Client: What surface does this nanobody cover on its target, the cyanobacterial [ribosomal protein bS18]-alanine N-acetyltransferase?

The target sequence is: MILRRLTVEDLAAVLALDHLALKGWWSPGQYQEELQKSHTLFVGGEQGATLVSMGAAWLILDETHIVLLAVHPQYRGKGWGRLTLNYLLQTAPPTMRHTTLEVRSQNAIALNLYQSLGFQILGRRPHYYQKPEDDALILWRHQEPTLGGD

The starting nanobody is: DVQLVESGGGLVQPGGSLRLSCAYSGSIDGIIIMDWYRQAPGKERELVAGISRLIVSYADSTNYADSVKGRFTISRDSAKNTVYLQMNSLKPEDTAVYYCNALRLRAGRLNDYWGQGTQVTVSS

In silico complex, binder last:
Amino acid sequence: MILRRLTVEDLAAVLALDHLALKGWWSPGQYQEELQKSHTLFVGGEQGATLVSMGAAWLILDETHIVLLAVHPQYRGKGWGRLTLNYLLQTAPPTMRHTTLEVRSQNAIALNLYQSLGFQILGRRPHYYQKPEDDALILWRHQEPTLGGD
Amino acid sequence: DVQLVESGGGLVQPGGSLRLSCAYSGSIDGIIIMDWYRQAPGKERELVAGISRLIVSYADSTNYADSVKGRFTISRDSAKNTVYLQMNSLKPEDTAVYYCNALRLRAGRLNDYWGQGTQVTVSS
């Protein structure tokens, strides 16, 4: 299992995983742009030669805004989502003090994971999802920067 | 501030189609959810469709009211800072003012921003 930063050289693998896991969320051009942006943190997990997970965040001042988290369908339930998210949090620049993401309120497994990583519920969008009806929870995490030696 | 400008409304016959556009501008970093709402005369404003910026592989990033599911499609073009509502198979009960909404998160604060609305009228 290898977790690493992704670059534009990974575009073909990113597009393949997007098709399988996200049904073409961004266009190929949008992925290419995001993989090149200095304010986008883009990471992925590999097993063998296969990209099995990816995550992306936008870096806005001191805030990390997670905007993408995908796991290959055949690799779900094996901890790749947790590993990828944790790698995003660890790889974020030391000036980042906050992280945010959204989750379905009835997704207890994901919510428990996020809370174990220090996310707290900041807000709620009631009745956001239909069939079944569910809220969107907006999560917020505070992180002290890693101090160098003094 | 976020500014939202809706366009594309109008008069259409039953069974017709319209595409609404919502152009967003200003302090758009941190917009996490974009929604379309509608309000018919004498009724409360209701959610029609929404799209989240975050996508995870086991959850939908879009949602629709039951009354429009299969007929309406929300989409986003981030390069143009625009959200669309494609409305097909329009019915008289779809007559309403349609509002764009953006939910923005920055510095631990959530704020809603609203457009001024665009009228959709479905009648013979």

Consultant: It covers a stretch of beta strands and the neighbouring helices and loops. CDR2 lies along the target's V67 and L69, CDR1 reaches I60 and I138, and CDR3 spans from E63 to R125. Numbering runs sequentially along each chain and follows no antibody scheme. The structures are models, and every binding verdict is a prediction drawn from them, with nothing measured. Each variant is compared with the template, meaning the best design so far.

Client: Does swapping R to H at position 106 do anything to binding?

Consultant: Yes, it is predicted to weaken it. In CDR3, R106 rests against the target's I60 and E63 and forms a salt bridge with E63. Histidine is shorter and mostly uncharged, so it probably cannot keep that bridge, though the variant has no reliable pose to check.

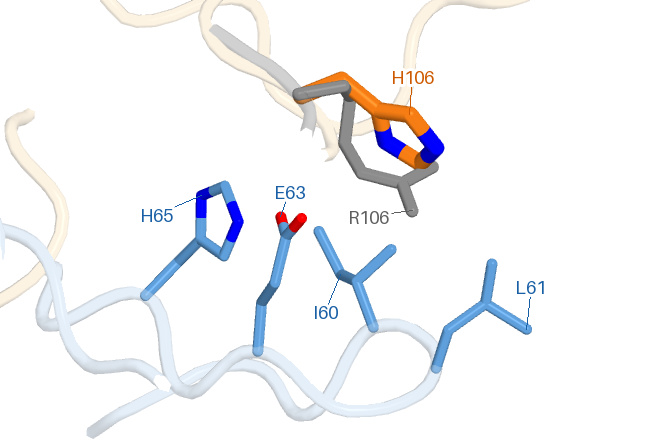
R to H at position 106, overlaid on the template's pose near I60, L61, E63 and H65, with the old side chain gray, the new one orange and target residues blue. Here and below, any dashes link polar atoms that lie close in one sampled model; a bond that most other predictions lack is treated as absent in the text.

Client: Predict how R to Q at position 106 affects complex formation.

Consultant: It is predicted to be strongly disfavoured, and the pose is again uncertain. Glutamine can form hydrogen bonds but has no charge. Taken with histidine, this suggests that the target's E63 needs a positive partner.

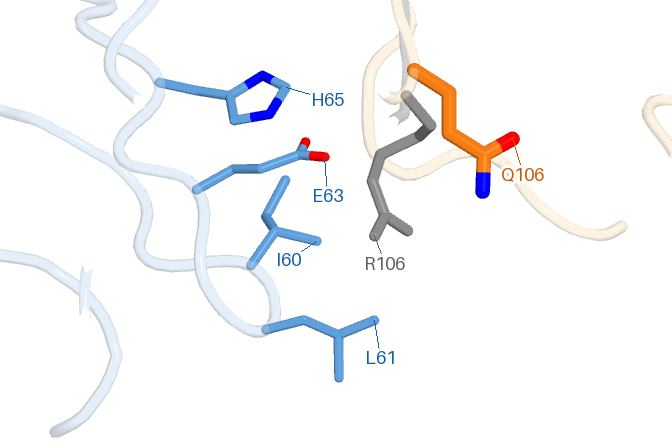
R to Q at position 106, overlaid on the template's pose near the target's I60, L61, E63 and H65.

Client: Is G to R at position 50 beneficial, detrimental or neutral?

Consultant: Neutral, by prediction, so the template stays. G50 in CDR2 only grazes the target's Y128. The arginine meets the target's L61 instead, with the binder in a different pose, so the similar outcome does not mean that arginine fits the original arrangement.

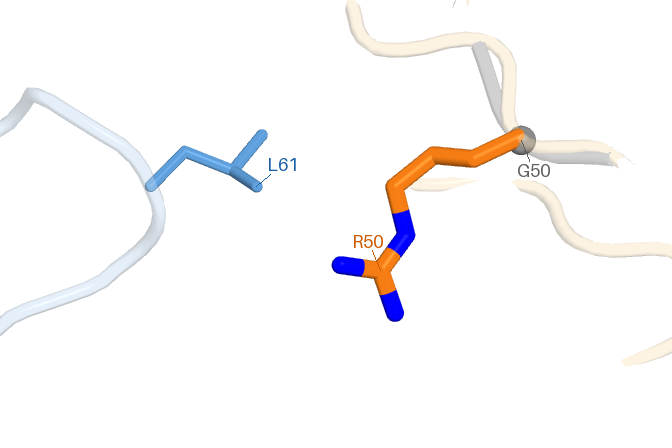
G to R at position 50 by the target's L61, with the old binder laid onto the new pose.

Client: What's the effect of I to P at position 51?

Consultant: Negative, and predicted to be strongly so. I51 in CDR2 leans on the target's W25, and its backbone hydrogen-bonds to Y128. Proline lacks an amide hydrogen and restricts the backbone, which may disrupt both contacts. The model finds no dependable placement for this variant.

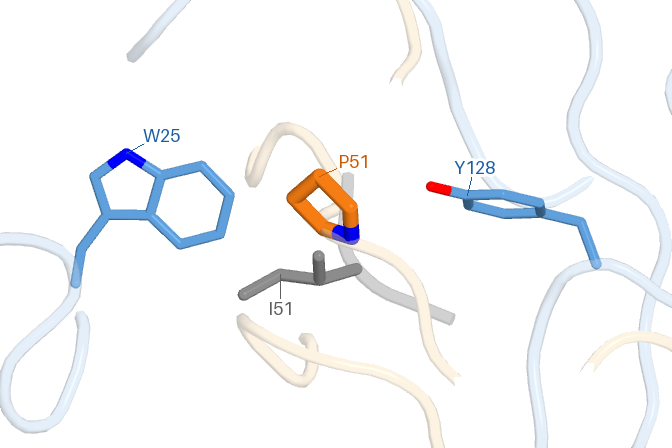
I to P at position 51, with the target's W25 and Y128.

Client: If we swap Y to R at position 58, should we expect the binder to improve?

Consultant: No, expect a decline. Y58 in CDR2 has no consistent contact with the target in this template, and the variant's pose is unresolved, so the contacts don't explain the loss.

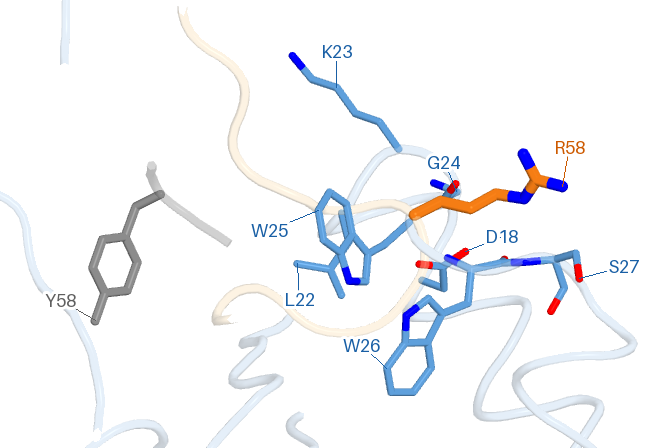
Y to R at position 58, overlaid on the template's pose near the target's D18, L22, W25 and W26.

Client: Say what G to K at position 50 does to the interaction.

Consultant: It is predicted to loosen it greatly, leaving no trustworthy pose. There may be little room for a long side chain where glycine brushes the target's Y128. Arginine comes out level only in another pose, and why lysine does not is unclear.

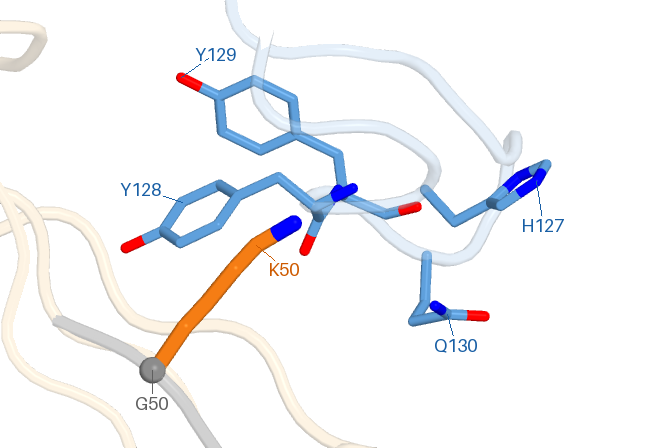
G to K at position 50, overlaid on the template's pose near the target's H127, Y128, Y129 and Q130.

Client: Does G to V at position 30 change binding at all?

Consultant: Yes, the prediction is weaker binding. G30 in CDR1 makes only glancing contact with the target's I60 and H65. Valine could crowd them or deny the loop a shape that glycine allows, but the modelled pose is too uncertain to say which.

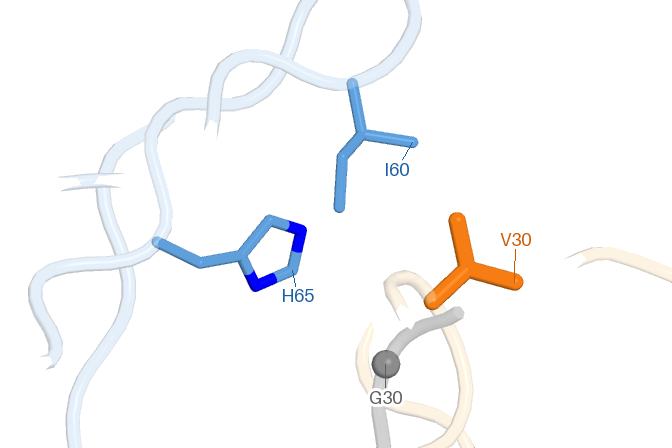
G to V at position 30, with the target's I60 and H65.

Client: What do you predict for complex formation with I to F at position 32?

Consultant: It is expected to be heavily disfavoured. I32 in CDR1 makes a hydrophobic contact with the target's I138. Phenylalanine is also hydrophobic, but its rigid ring may be too large for the space. No convincing pose emerges.

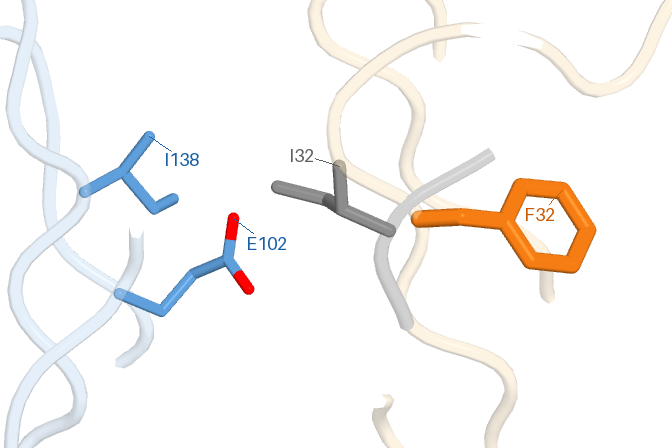
I to F at position 32, overlaid on the template's pose near the target's E102 and I138.

Client: Choose a label for L to V at position 54: beneficial, detrimental or neutral.

Consultant: The predicted label is neutral. L54 in CDR2 nestles among the target's I66, V67, L68 and E102, while the shorter valine keeps only V67 and E102. The binder's S52 gains a hydrogen bond to E102 and its N63 reaches Y129, but its I33 leaves R125. These changes seem to cancel, and the template keeps leucine.

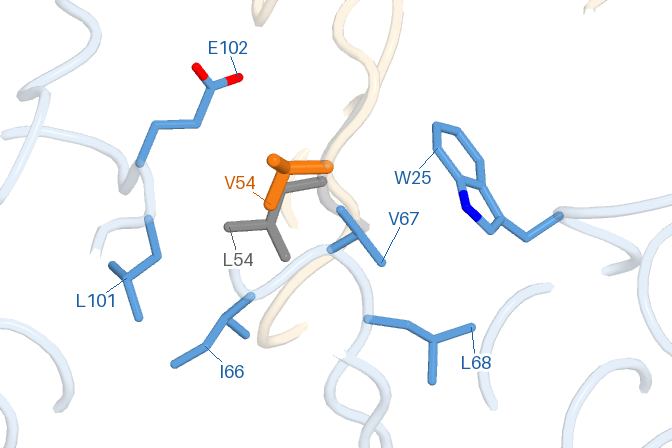
L to V at position 54, with the target's I66, V67, L68 and E102.

Client: Give me a verdict on the effect of L to F at position 103.

Consultant: Negative, with a large predicted loss. L103 in CDR3 lies against the target's R125, which is also held by the binder's D35, N101 and D112. A bulky ring might disturb that cluster, although the variant gives no firm pose to confirm it.

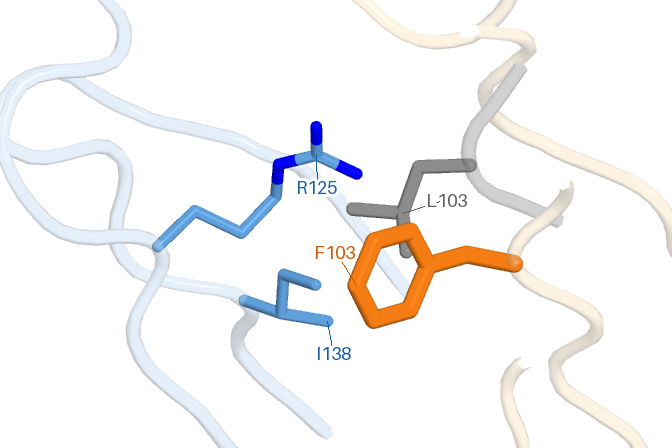
L to F at position 103, with the target's R125 and I138.

Client: Should we expect an improvement from I to R at position 55?

Consultant: Yes, a large one is expected, and this variant becomes the template. I55 in CDR2 touches the target's L22, W25 and L68 and pairs backbone to backbone with V67 and L69. Arginine keeps all of that except the L68 contact and adds a hydrogen bond to the backbone of L22. The binder's N63 also meets Y129. The new bond may help, as may removing isoleucine's branching beside the paired backbone.

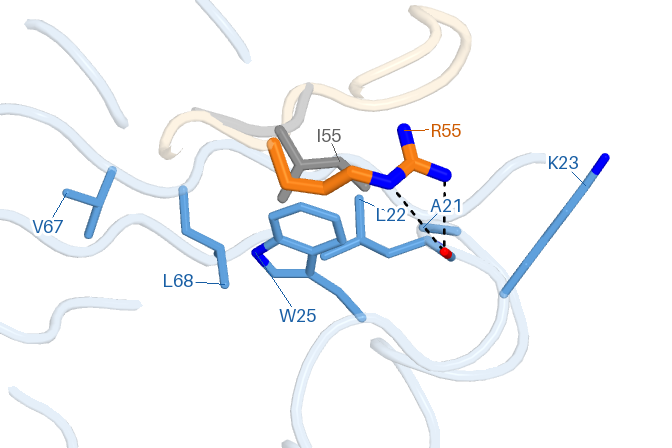
I to R at position 55, with the target's L22, W25, V67 and L68.

Client: What does I to L at position 33 do to the interaction?

Consultant: It tightens it in the prediction, so L33 joins R55 in the template. This CDR1 residue sits against the target's Y128 both before and after. Leucine may fit the ring better, but the contacts don't reveal why it wins.

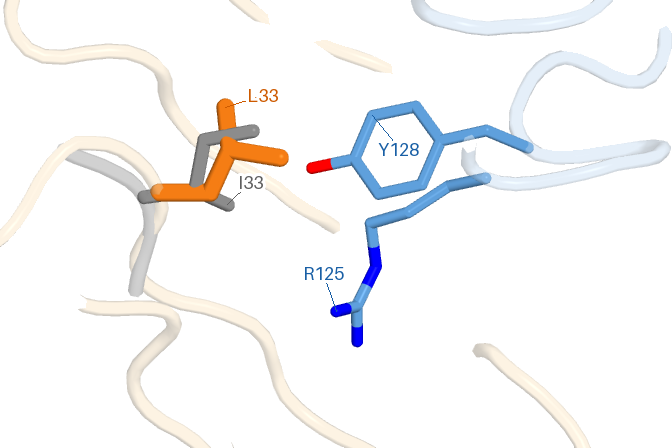
I to L at position 33, with the target's R125 and Y128.

Client: Does L to Q at position 103 make any difference to binding?

Consultant: Yes, predicted binding is much weaker, and the model cannot place the variant with any certainty. In this template L103 touches the target's I138 as well as R125. Glutamine is similar in size but polar. Since phenylalanine also loses, the site appears to need both leucine's shape and its nonpolar surface.

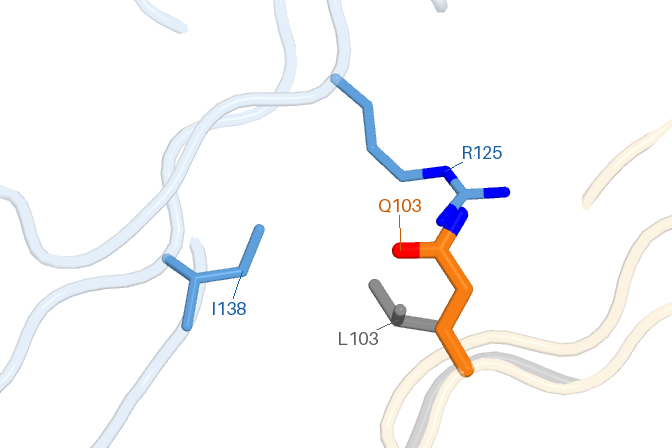
L to Q at position 103, overlaid on the template's pose near the target's R125 and I138.

Client: Predict the outcome of R to A at position 55 for complex formation.

Consultant: It is predicted to be favoured, and A55 goes into the template. Alanine gives up the hydrogen bond to the target's L22 but still touches L22 and W25 and keeps the backbone pairing with V67 and L69. The binder's Y58 now rests on A110 and hydrogen-bonds to Y114. Arginine's extra bond is therefore dispensable. Both replacements lack isoleucine's branching, and the small one may let the loop settle further.

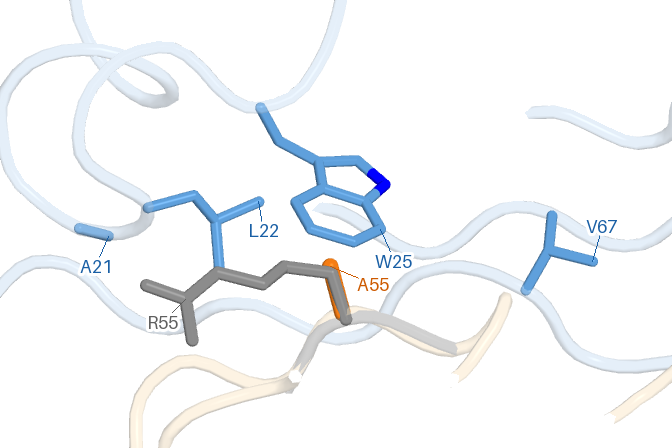
R to A at position 55, with the target's A21, L22, W25 and V67.

Client: Which label fits Y to P at position 58: beneficial, detrimental or neutral?

Consultant: Detrimental, by a wide predicted margin. Proline trades tyrosine's contacts with the target's A110 and Y114 for one with W25. The binder's I51 loses W25, and its S57 loses A21 and the backbone pairing with L69, which suggests a distorted CDR2. The binder's D60 gains a salt bridge to R104, its L33 reaches R125 and its L110 reaches L122, but these evidently do not compensate.

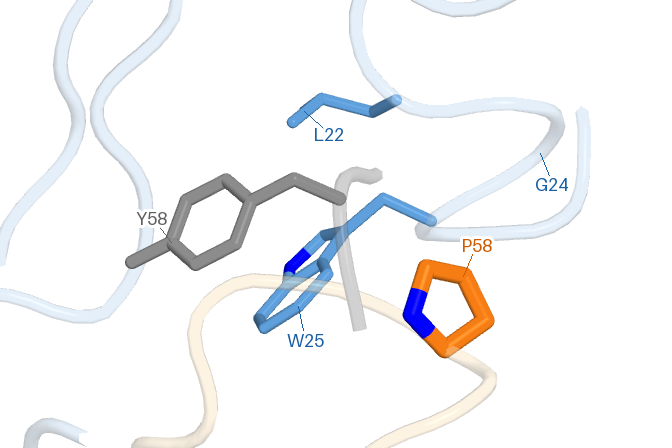
Y to P at position 58 near the target's L22, G24 and W25, with the old binder laid onto the new pose.

Client: How does R to L at position 53 affect binding?

Consultant: Negatively, and the computed drop is large. R53 in CDR2 lies along the target's H65 and V67, hydrogen-bonds to H65 and forms a salt bridge with E102. Leucine can make neither polar interaction, which is the likely cost, though its own pose remains undetermined.

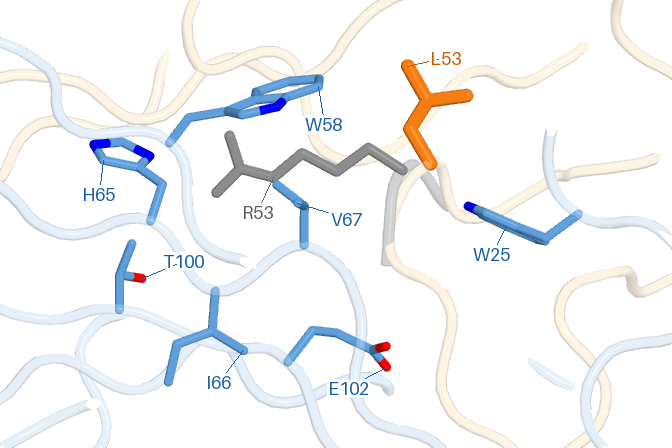
R to L at position 53, with the target's H65, V67 and E102.

Client: If we introduce Y to I at position 58, should the binder improve?

Consultant: No, a decline is expected. Isoleucine touches the target's R76 in place of A110 and Y114, and the binder's N63 gains a hydrogen bond to the backbone of Q130. Hydrophobic bulk alone seems a poor substitute for tyrosine's reach and hydroxyl group.

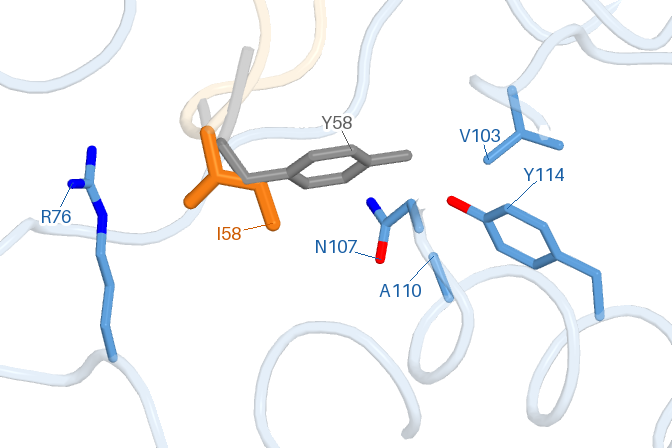
Y to I at position 58, with the target's R76, A110 and Y114.

Client: Say what Y to R at position 58 does to the interaction in the current template.

Consultant: It is predicted to loosen it sharply, with no credible pose. The same swap costs less in the starting design, perhaps because tyrosine now has contacts with the target's A110 and Y114 to lose. That it loses in both settings hints that tyrosine also supports the loop itself.

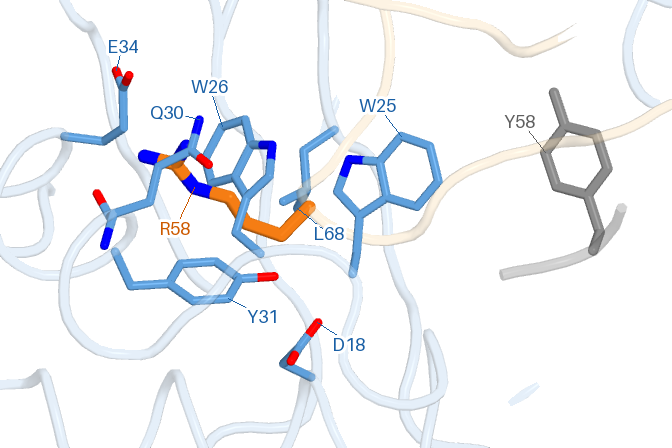
Y to R at position 58, overlaid on the template's pose near the target's D18, W25, Q30 and E34.

Client: Which design comes out best overall?

Consultant: The one with I to L at position 33 and I to A at position 55. Its predicted binding is far better than the start's, and its interface is modelled with confidence.

Its sequence is: DVQLVESGGGLVQPGGSLRLSCAYSGSIDGIILMDWYRQAPGKERELVAGISRLAVSYADSTNYADSVKGRFTISRDSAKNTVYLQMNSLKPEDTAVYYCNALRLRAGRLNDYWGQGTQVTVSS

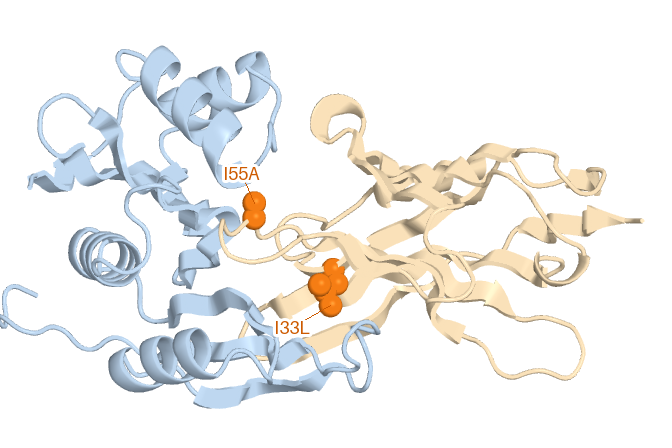
The whole final complex, with the target pale blue, the binder pale orange and the side chains changed from the start as orange spheres.

Client: So what does this target want from a binder?

Consultant: The predictions favour a CDR2 that pairs its backbone with the target's V67 and L69 through binder positions 55 and 57. Alanine does best of the residues tried at 55, leucine or valine serves at 54, and tyrosine at 58 reaches the target's A110 and Y114.

They also favour arginines at binder positions 53 and 106, facing the target's E102 and E63. The binder's D35 and D112 pair with the target's R125, though no variant tests them. Aliphatic side chains complete the fit: I32 against the target's I138, L33 against Y128, I51 against W25 and L103 against R125.

The changes to avoid, on these predictions, are proline at binder positions 51 or 58, other replacements for Y58, loss of charge at 53 or 106, phenylalanine at 32 or 103, and glutamine at 103. The glycines at 30 and 50 are best left alone, since no swap tried there improves predicted binding.